# Reading a Helical Binding Site on MraZ

## How the starting design sits

The target is MraZ, a bacterial transcriptional regulator, here from Clostridia. The binder is an 84-residue minibinder with three helices.

Target sequence: MIFPKTGGNPEETEEDMSFVGSYVHGMDSKKRVFVPSKFRDELGKEFYITRKFDSYLSVYTAEDWEAYVDKISRLPEADAEEFQDFILGAAQKCVPDASGRIILDDKLMKHAHIDKDTNIVFVGAGKQIRIWSEALWNEREQTRDFEKMREIMRQYGL

Starting binder sequence: NSEALEKSMQEMERAYRAQLRMLIEGKTPEEREERLRQGQEALRQAAERAEEELEESSEGAREVVELGEKYIQSLQEAYEILFV

Co-folded model of the target and the binder:
């Protein structure tokens, strides 16, 4: 199964398509956190962070954000309006400082259960980066159901 | 005829919107995945029923099958937009 990216028909170049690995950073006294150096070049000078319905945040390049906004705006408004408001209304445009640090909006921190004492995990999830609190990331690792994961992978021929 | 085709297309649109609402109401990752699967199957069945109500091998029957495939893909895309 192919998961399409937005855009036209040109043959897709897969250069720098993968974000991989996990990187843990704490926040400083001004609630600034480093964006992992491994991700900065591909993310560019500005990028977007938002939430969905699980307790992590999604990070989009400016190009991917534009495509995402276009896609979500096409859902039937009567059926998806609340979700569009929830996701787009919480979005934060991020421009890292000279040292590569950002400050997350309080609404996004609350959604992901991040406070000033929380370590933050940046997770490369292939085509996107996710931001987790370290506690929730570790809890997810401890509660994985490997039998269920194997069944799902089998359904996708993996 | 064109009346039967229009009715079939309206029924398929209603089926799609119903499945989209059910998907959106899923509260856990597991429930959302199950509702996606069930919704795509329901759309497939609706397209088959709509095709049977039209003249065999007609342009209208082909259009309904293509519309069903489009709605199945649209439900997949909505799942990815909202939950992935």
């Amino acid at each position: 199964m192919i998961f399409p990216k937005t855009g036209g028909n040109p043959e897709e170049t897969e250069e720098d398509m993968s974000f991989v690995g996990s990187y843990v950073h704490g926040m400083d006294s001004k609630k600034r956190v480093f964006v992992p150096s491994k991700f900065r070049d591909e993310l560019g000078k500005e990028f977007y962070i938002t939430r969905k319905f699980d307790s992590y945040l999604s990070v989009y390049t400016a190009e991917d954000w534009e495509a995402y906004v276009d896609k979500i705006s096409r859902l039937p408004e009567a059926d998806a309006e609340e979700f569009q408001d929830f996701i787009l209304g919480a979005a934060q445009k991020c421009v890292p400082d000279a040292s590569g640090r950002i400050i997350l909006d309080d609404k996004l921190m609350k959604h992901a259960h991040i406070d000033k004492d929380t370590n933050i995990v940046f997770v490369g999830a292939g085509k996107q980066i996710r931001i987790w609190s370290e506690a929730l990331w570790n809890e997810r690792e401890q509660t994985r159901d490997f039998e269920k994961m194997r069944e799902i992978m089998r359904q996708y021929g993996l | 005829n064109s009346e039967a085709l229009e009715k079939s297309m309206q029924e398929m649109e209603r089926a799609y919107r119903a499945q989209l609402r059910m998907l959106i109401e899923g509260k856990t990752p597991e429930e959302r995945e199950e509702r996606l699967r069930q919704g795509q199957e329901a759309l497939r069945q609706a397209a088959e029923r709509a095709e049977e109500e039209l003249e065999e091998s007609s342009e209208g029957a082909r259009e309904v099958v293509e519309l069903g495939e489009k709605y199945i893909q649209s439900l997949q895309e909505a799942y990815e937009i909202l939950f992935v």

All structures and binding outcomes here are computed from modeled complexes, not measured.

The binder's helix 1 runs past P76, D79 and F83 of the target: L20 lies against P76, I24 against D79 and F83, and R17 and R21 form salt bridges with D79. In helix 2, R32 pairs with the target's D54 and E30 rests on its K148. The end of helix 3 is the greasiest part. There, I81 nestles among the target's Y68, K71, I72 and L75 and its backbone hydrogen-bonds to Y68, while L82 covers L75 and F83. Binder F83 meets target F53, and the backbone of V84 hydrogen-bonds to K52. This design is the first incumbent.

## Helix 1 and the end of helix 3

Problem: What follows from L to I at position 20 in helix 1, together with I to M at position 81 in helix 3?

Solution: The mutant is predicted to bind worse, so the incumbent stays. L20 covers P76, and I81 fills the Y68, K71, I72 and L75 site; the model places neither replacement with confidence. Methionine's longer, more flexible chain may suit that site less well, but the pair cannot be separated.

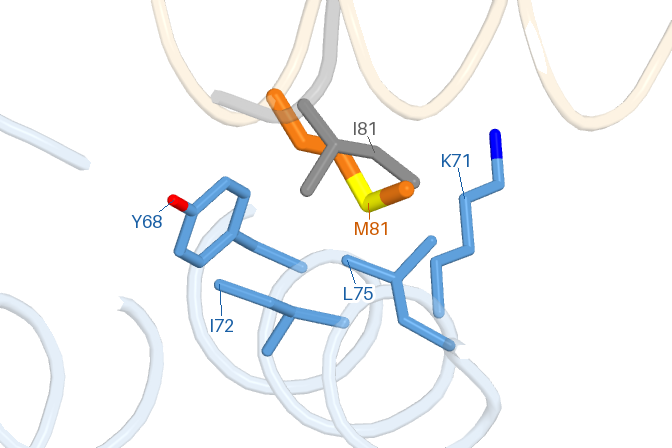
Close-up of I to M at position 81, with the old side chain gray, the new one orange and target residues Y68, K71, I72 and L75 blue. Only one of the repeated predictions is pictured each time, with dashes for its possible hydrogen bonds; the discussion ignores those that don't recur across predictions.

Problem: In helix 1, R becomes W at position 17 and I becomes V at position 24. Does the target accept both?

Solution: Predicted affinity falls, and neither substitution is kept. R17 starts in a salt bridge with D79, and I24 lies on D79 and F83. Tryptophan has no charge to offer D79, a likely part of the loss, though the mutant's own pose is uncertain and valine's share is unknown.

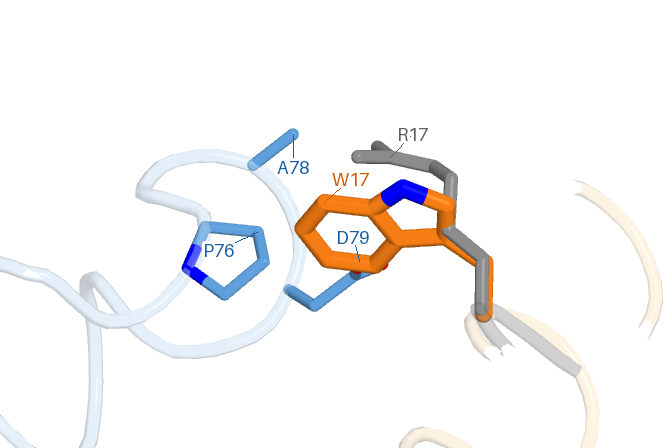
Close-up of R to W at position 17, laid onto the earlier design's pose, with target residues P76, A78 and D79.

Problem: Now I to F at position 24 joins I to R at position 81. How does this mutant fare?

Solution: It is computed to be strongly unfavorable, and the incumbent remains. I81's contacts with Y68, K71, I72 and L75 are mostly nonpolar, and no dependable pose replaces them. Arginine probably suffers there, bringing positive charge near K71, but phenylalanine at 24 may also contribute.

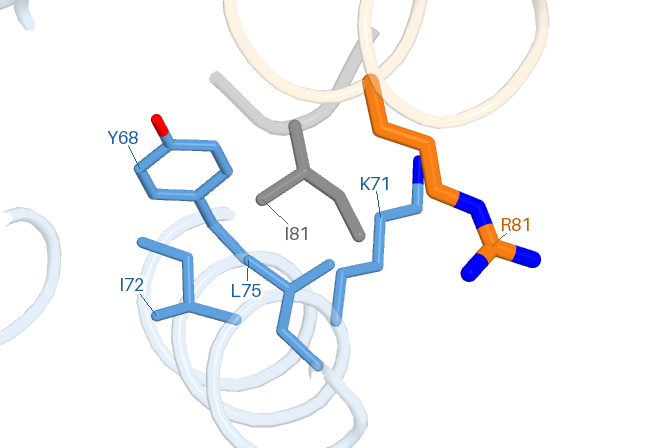
Close-up of I to R at position 81, with target residues Y68, K71, I72 and L75.

## Along helix 3 and into helix 2

Problem: Position 65, in helix 3, changes from V to I. Does the extra carbon matter?

Solution: The substitution is predicted to be harmless, with binding about the same, and is not carried forward. Neither side chain has a lasting contact with the target, which fits the flat result.

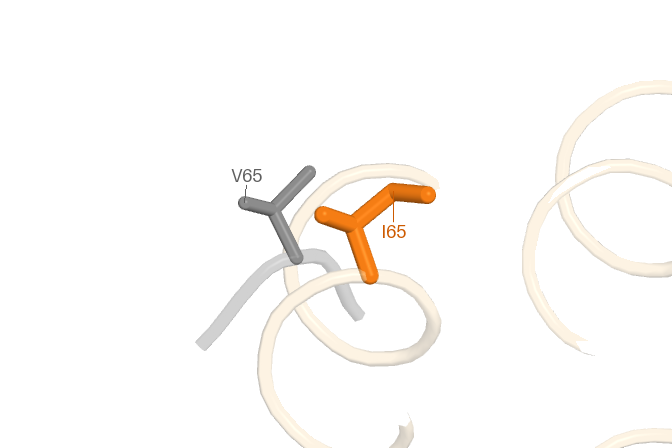
Close-up of V to I at position 65, where no target residue is close enough to be drawn.

Problem: At position 81, I becomes E, with nothing else altered. Can an acid work here?

Solution: Predicted affinity falls sharply, and isoleucine stays. Glutamate might have been drawn to K71, yet it gets no reliable placement. The likely cost is putting a charge where isoleucine met Y68, I72 and L75. Here the substitution stands alone, so the loss belongs to it.

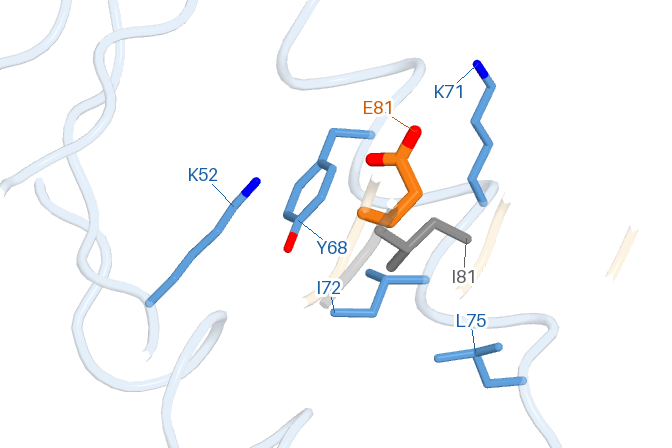
Close-up of I to E at position 81, with target residues K52, Y68, K71, I72 and L75.

Problem: In helix 2, P to H at position 29 is combined with R to M at position 32. What happens near D54?

Solution: The mutant is predicted to bind far worse and is set aside. P29 only grazes D54, whereas R32 forms a salt bridge with it. Methionine cannot carry that charge, a plausible reason for the drop, but histidine changes at the same time and the new pose is unsettled.

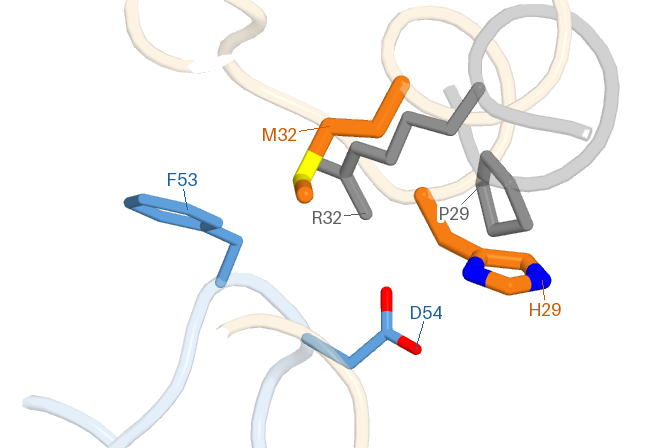
Close-up of P to H at position 29 and R to M at position 32, with target residues F53 and D54.

## Around the P76 surface

Problem: Y to F at position 16, in helix 1, removes one hydroxyl. Is it missed?

Solution: Apparently not in this design: the substitution is computed to be neutral, and the incumbent keeps its tyrosine. Both rings make only slight contact with P76, so little seems to depend on the hydroxyl here. The backbone of I81 gains a hydrogen bond to K52, without a visible benefit.

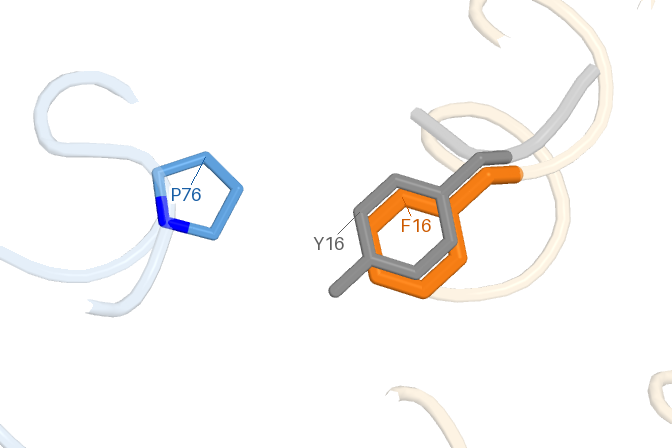
Close-up of Y to F at position 16, with target residue P76.

Problem: Two substitutions in helix 3 arrive together, G to V at position 68 and L to G at position 82. What do they do?

Solution: The pair is predicted to be helpful and becomes the incumbent. L82 gives up its packing on L75 and target F83, while G82 forms a backbone-to-backbone hydrogen bond with F53. Having no side chain may let glycine come close enough for this. Position 68 touches nothing on the target before or after, so its share remains open.

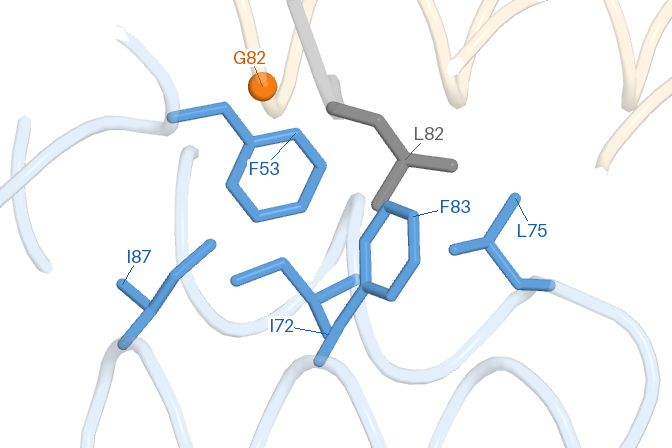
Close-up of L to G at position 82, with target residues F53, I72, L75, F83 and I87.

Problem: K becomes F at position 70, in helix 3. Does a ring serve better than a charge?

Solution: The mutant is predicted to bind better, and F70 is carried forward. K70 has no steady partner, but F70 lies against P76. An aromatic ring against proline is a sensible nonpolar match, and it appears to outweigh the loss of L20's contact with D79. As a lone substitution, it earns the credit.

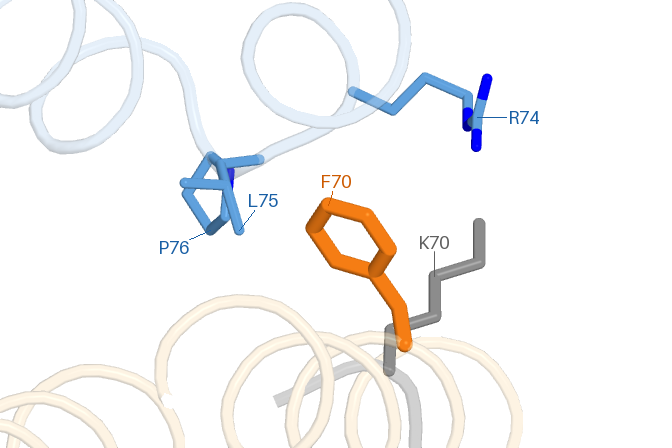
Close-up of K to F at position 70, with target residues R74, L75 and P76.

## The outer faces of helices 2 and 3

Problem: E to R at position 33 in helix 2 comes with A to E at position 61 in helix 3. Does the target tolerate them?

Solution: This mutant is computed to be highly unfavorable, leaving the incumbent unchanged. E33 brushes I152 and Y156; R33 brushes I152 alone. Position 61 has no steady target contact either way, and I24 even gains packing on F53. These small shifts do not explain so large a loss.

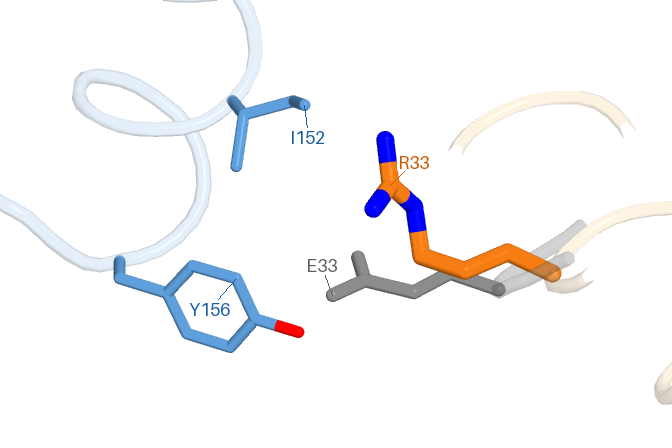
Close-up of E to R at position 33, with target residues I152 and Y156.

Problem: In helix 3, E becomes N at position 69 and E becomes I at position 77. What is the effect?

Solution: Predicted affinity rises, and both substitutions enter the incumbent. E77 packs on K71, while I77 reaches both K71 and L75. Nonpolar contact with L75 is a likely gain, though N69, which lacks a steady target contact just as E69 did, could still matter.

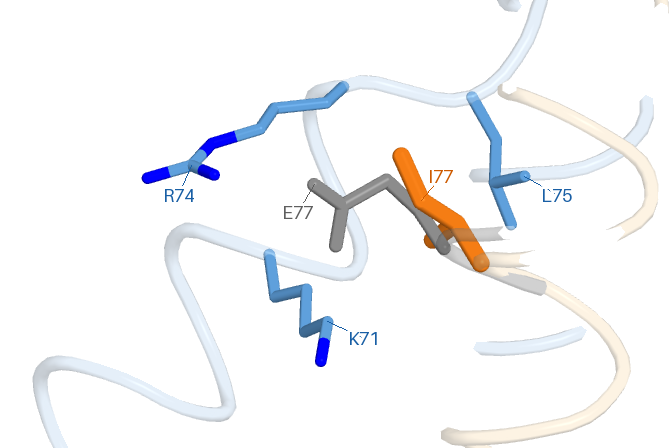
Close-up of E to I at position 77, with target residues K71, R74 and L75.

Problem: L to K at position 20 in helix 1 is paired with Q to I at position 76 in helix 3. Does a new charge near D79 pay?

Solution: Not by the model, which predicts worse binding; the incumbent holds. K20 does form a salt bridge with D79, where L20 had only a glancing touch. Meanwhile Y16 loses D79, I24 loses target F83 and I81 loses L75, and R32 sits near the like-charged R140. The lost packing may outweigh the new attraction. I76 makes no steady contact.

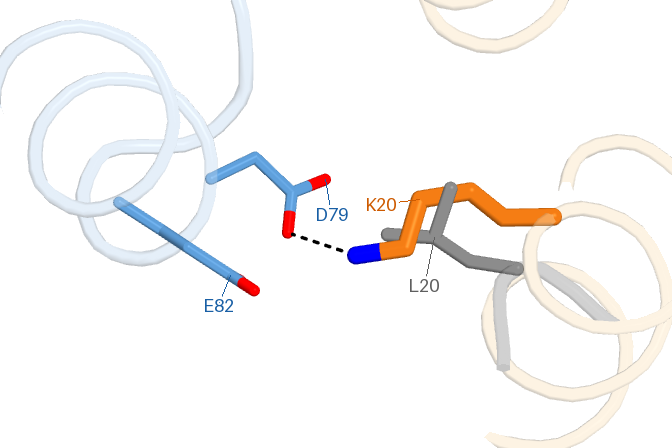
Close-up of L to K at position 20, with target residues D79 and E82.

Problem: R to Y at position 37 in helix 2 accompanies I to M at position 81 in helix 3. Better or worse?

Solution: The mutant is predicted to be harmful and is not adopted. R37's hydrogen bond to Q155 gives way to Y37 packing on Q155 and Y156. M81 keeps much of the site but loses L75 and the backbone bond to K52, and Y16 and I24 lose contacts with D79 and target F83. Reduced nonpolar contact is a reasonable suspect, with the two effects still mixed.

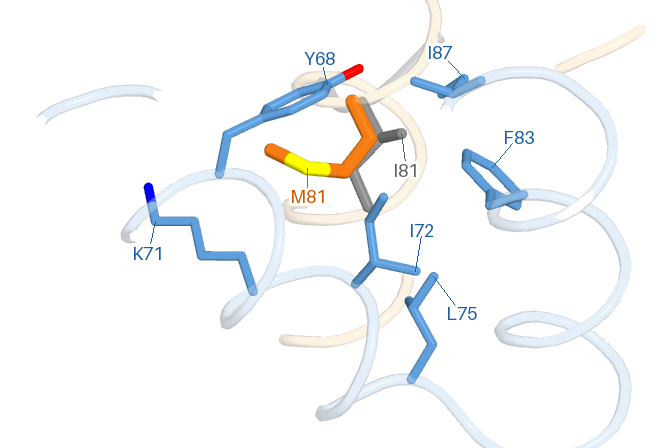
Close-up of I to M at position 81, with target residues Y68, K71, I72, L75, F83 and I87.

## The C-terminal turns of helix 3

Problem: S becomes G at position 74 and E becomes D at position 80. Are these trims harmless?

Solution: Together they are computed to be unfavorable, and neither is retained. S74 packs on P76, but G74, with no side chain, scarcely meets it. D80 preserves the salt bridge with K71. The weakened P76 contact may contribute, though the pair is not separated.

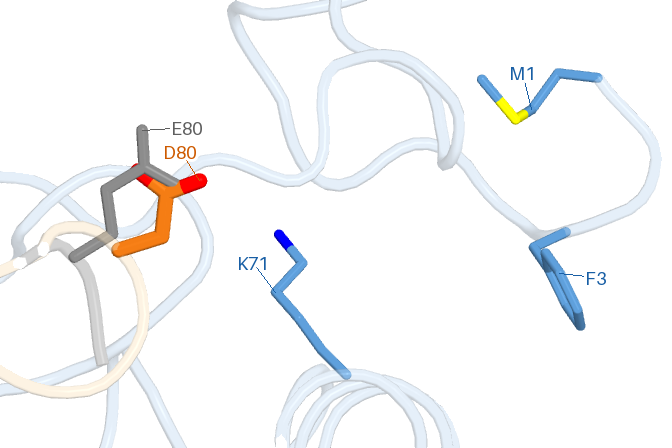
Close-up of E to D at position 80, with target residues M1, F3 and K71.

Problem: L to E at position 54, in a loop, is tested with A to M at position 78, in helix 3. Does more reach mean better binding?

Solution: Predicted affinity falls, so the incumbent stands. A78 touches only target F83, while M78 spreads over L75, D79 and F83. Yet Y16, I24 and I81 lose contacts with D79, F83 and L75 respectively, perhaps because the larger side chain crowds them. E54 has no steady contact, and its effect is unresolved.

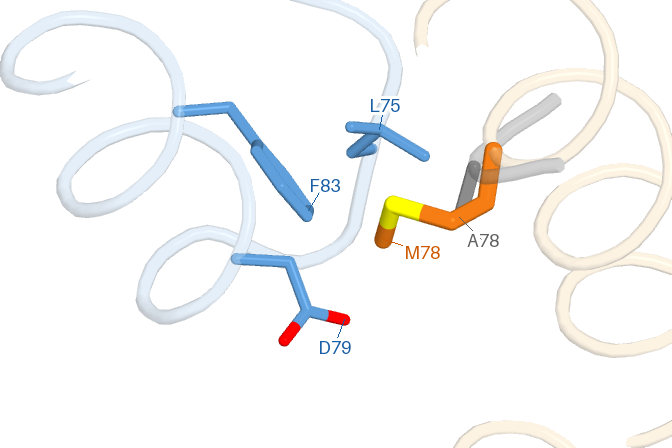
Close-up of A to M at position 78, with target residues L75, D79 and F83.

Problem: E to F at position 80 is made alone. Can a ring replace the acid beside K71?

Solution: It is predicted to bind worse, and E80 remains. F80 still packs on K71 but cannot form the salt bridge, a likely cost. Binder F83 and V84 gain backbone hydrogen bonds to R130, and E30 gains M149, but V84 loses K52 and Y16 loses D79.

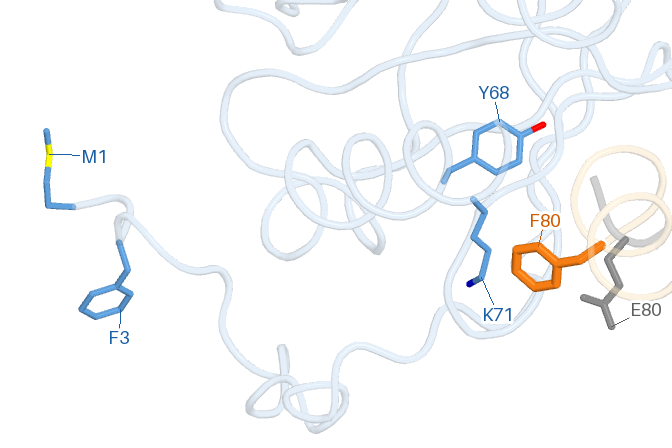
Close-up of E to F at position 80, with target residues M1, F3, Y68 and K71.

Problem: Two nonpolar residues turn polar: I to D at position 81 and F to Q at position 83. What does the site make of this?

Solution: The mutant is predicted to bind far worse and is dropped. I81 occupies the greasy site, and binder F83 packs on F53 and D54 while its backbone bonds to Y56. Neither new residue has a trustworthy pose. Polar groups probably suit these nonpolar contacts poorly, but the shares cannot be divided.

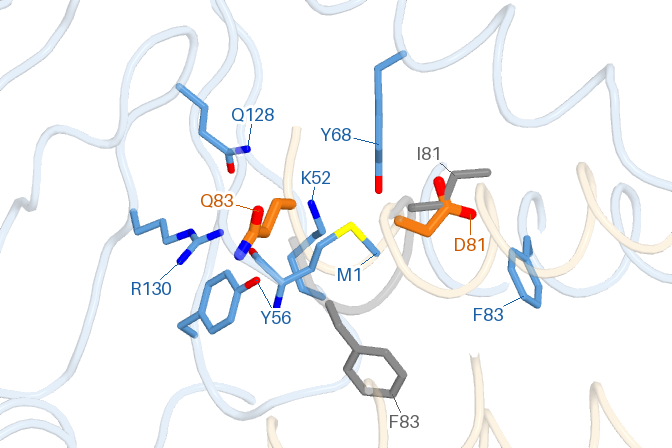
Close-up of I to D at position 81 and F to Q at position 83, laid onto the earlier design's pose, with target residues M1, K52, Y56, Y68, F83, Q128 and R130.

## The final complex

The overall best is the incumbent carrying V68, N69, F70, I77 and G82, predicted to bind far better than the starting design.

Final binder sequence: NSEALEKSMQEMERAYRAQLRMLIEGKTPEEREERLRQGQEALRQAAERAEEELEESSEGAREVVELVNFYIQSLQIAYEIGFV

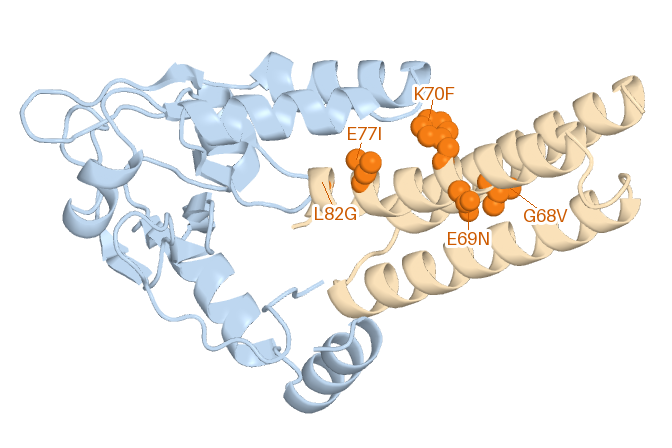
The whole final complex, with the target pale blue, the binder pale orange and the side chains that differ from the start shown as orange spheres.

## What this target wants from a binder

The predictions favor a nonpolar helix 3 end with isoleucine at 81, set among Y68, K71, I72, L75 and target F83. Glutamate alone is strongly disfavored there; arginine and aspartate fail in pairs, and methionine does worse in two different pairs. Around P76, an aromatic side chain at 70 is clearly favored. Isoleucine at 77 and glycine at 82 look useful, but each arrives with a partner.

Charge belongs at the edges: an acid at 80 to meet K71, and probably arginine at 32 to meet D54. A salt bridge with D79 is no guarantee, as lysine at 20 shows. The predictions also favor leucine at 20, isoleucine at 24, alanine at 78 and phenylalanine at 83, though each is tested only in company. What to avoid, then, is charge in the greasy site, and new contacts that cost the packing already there.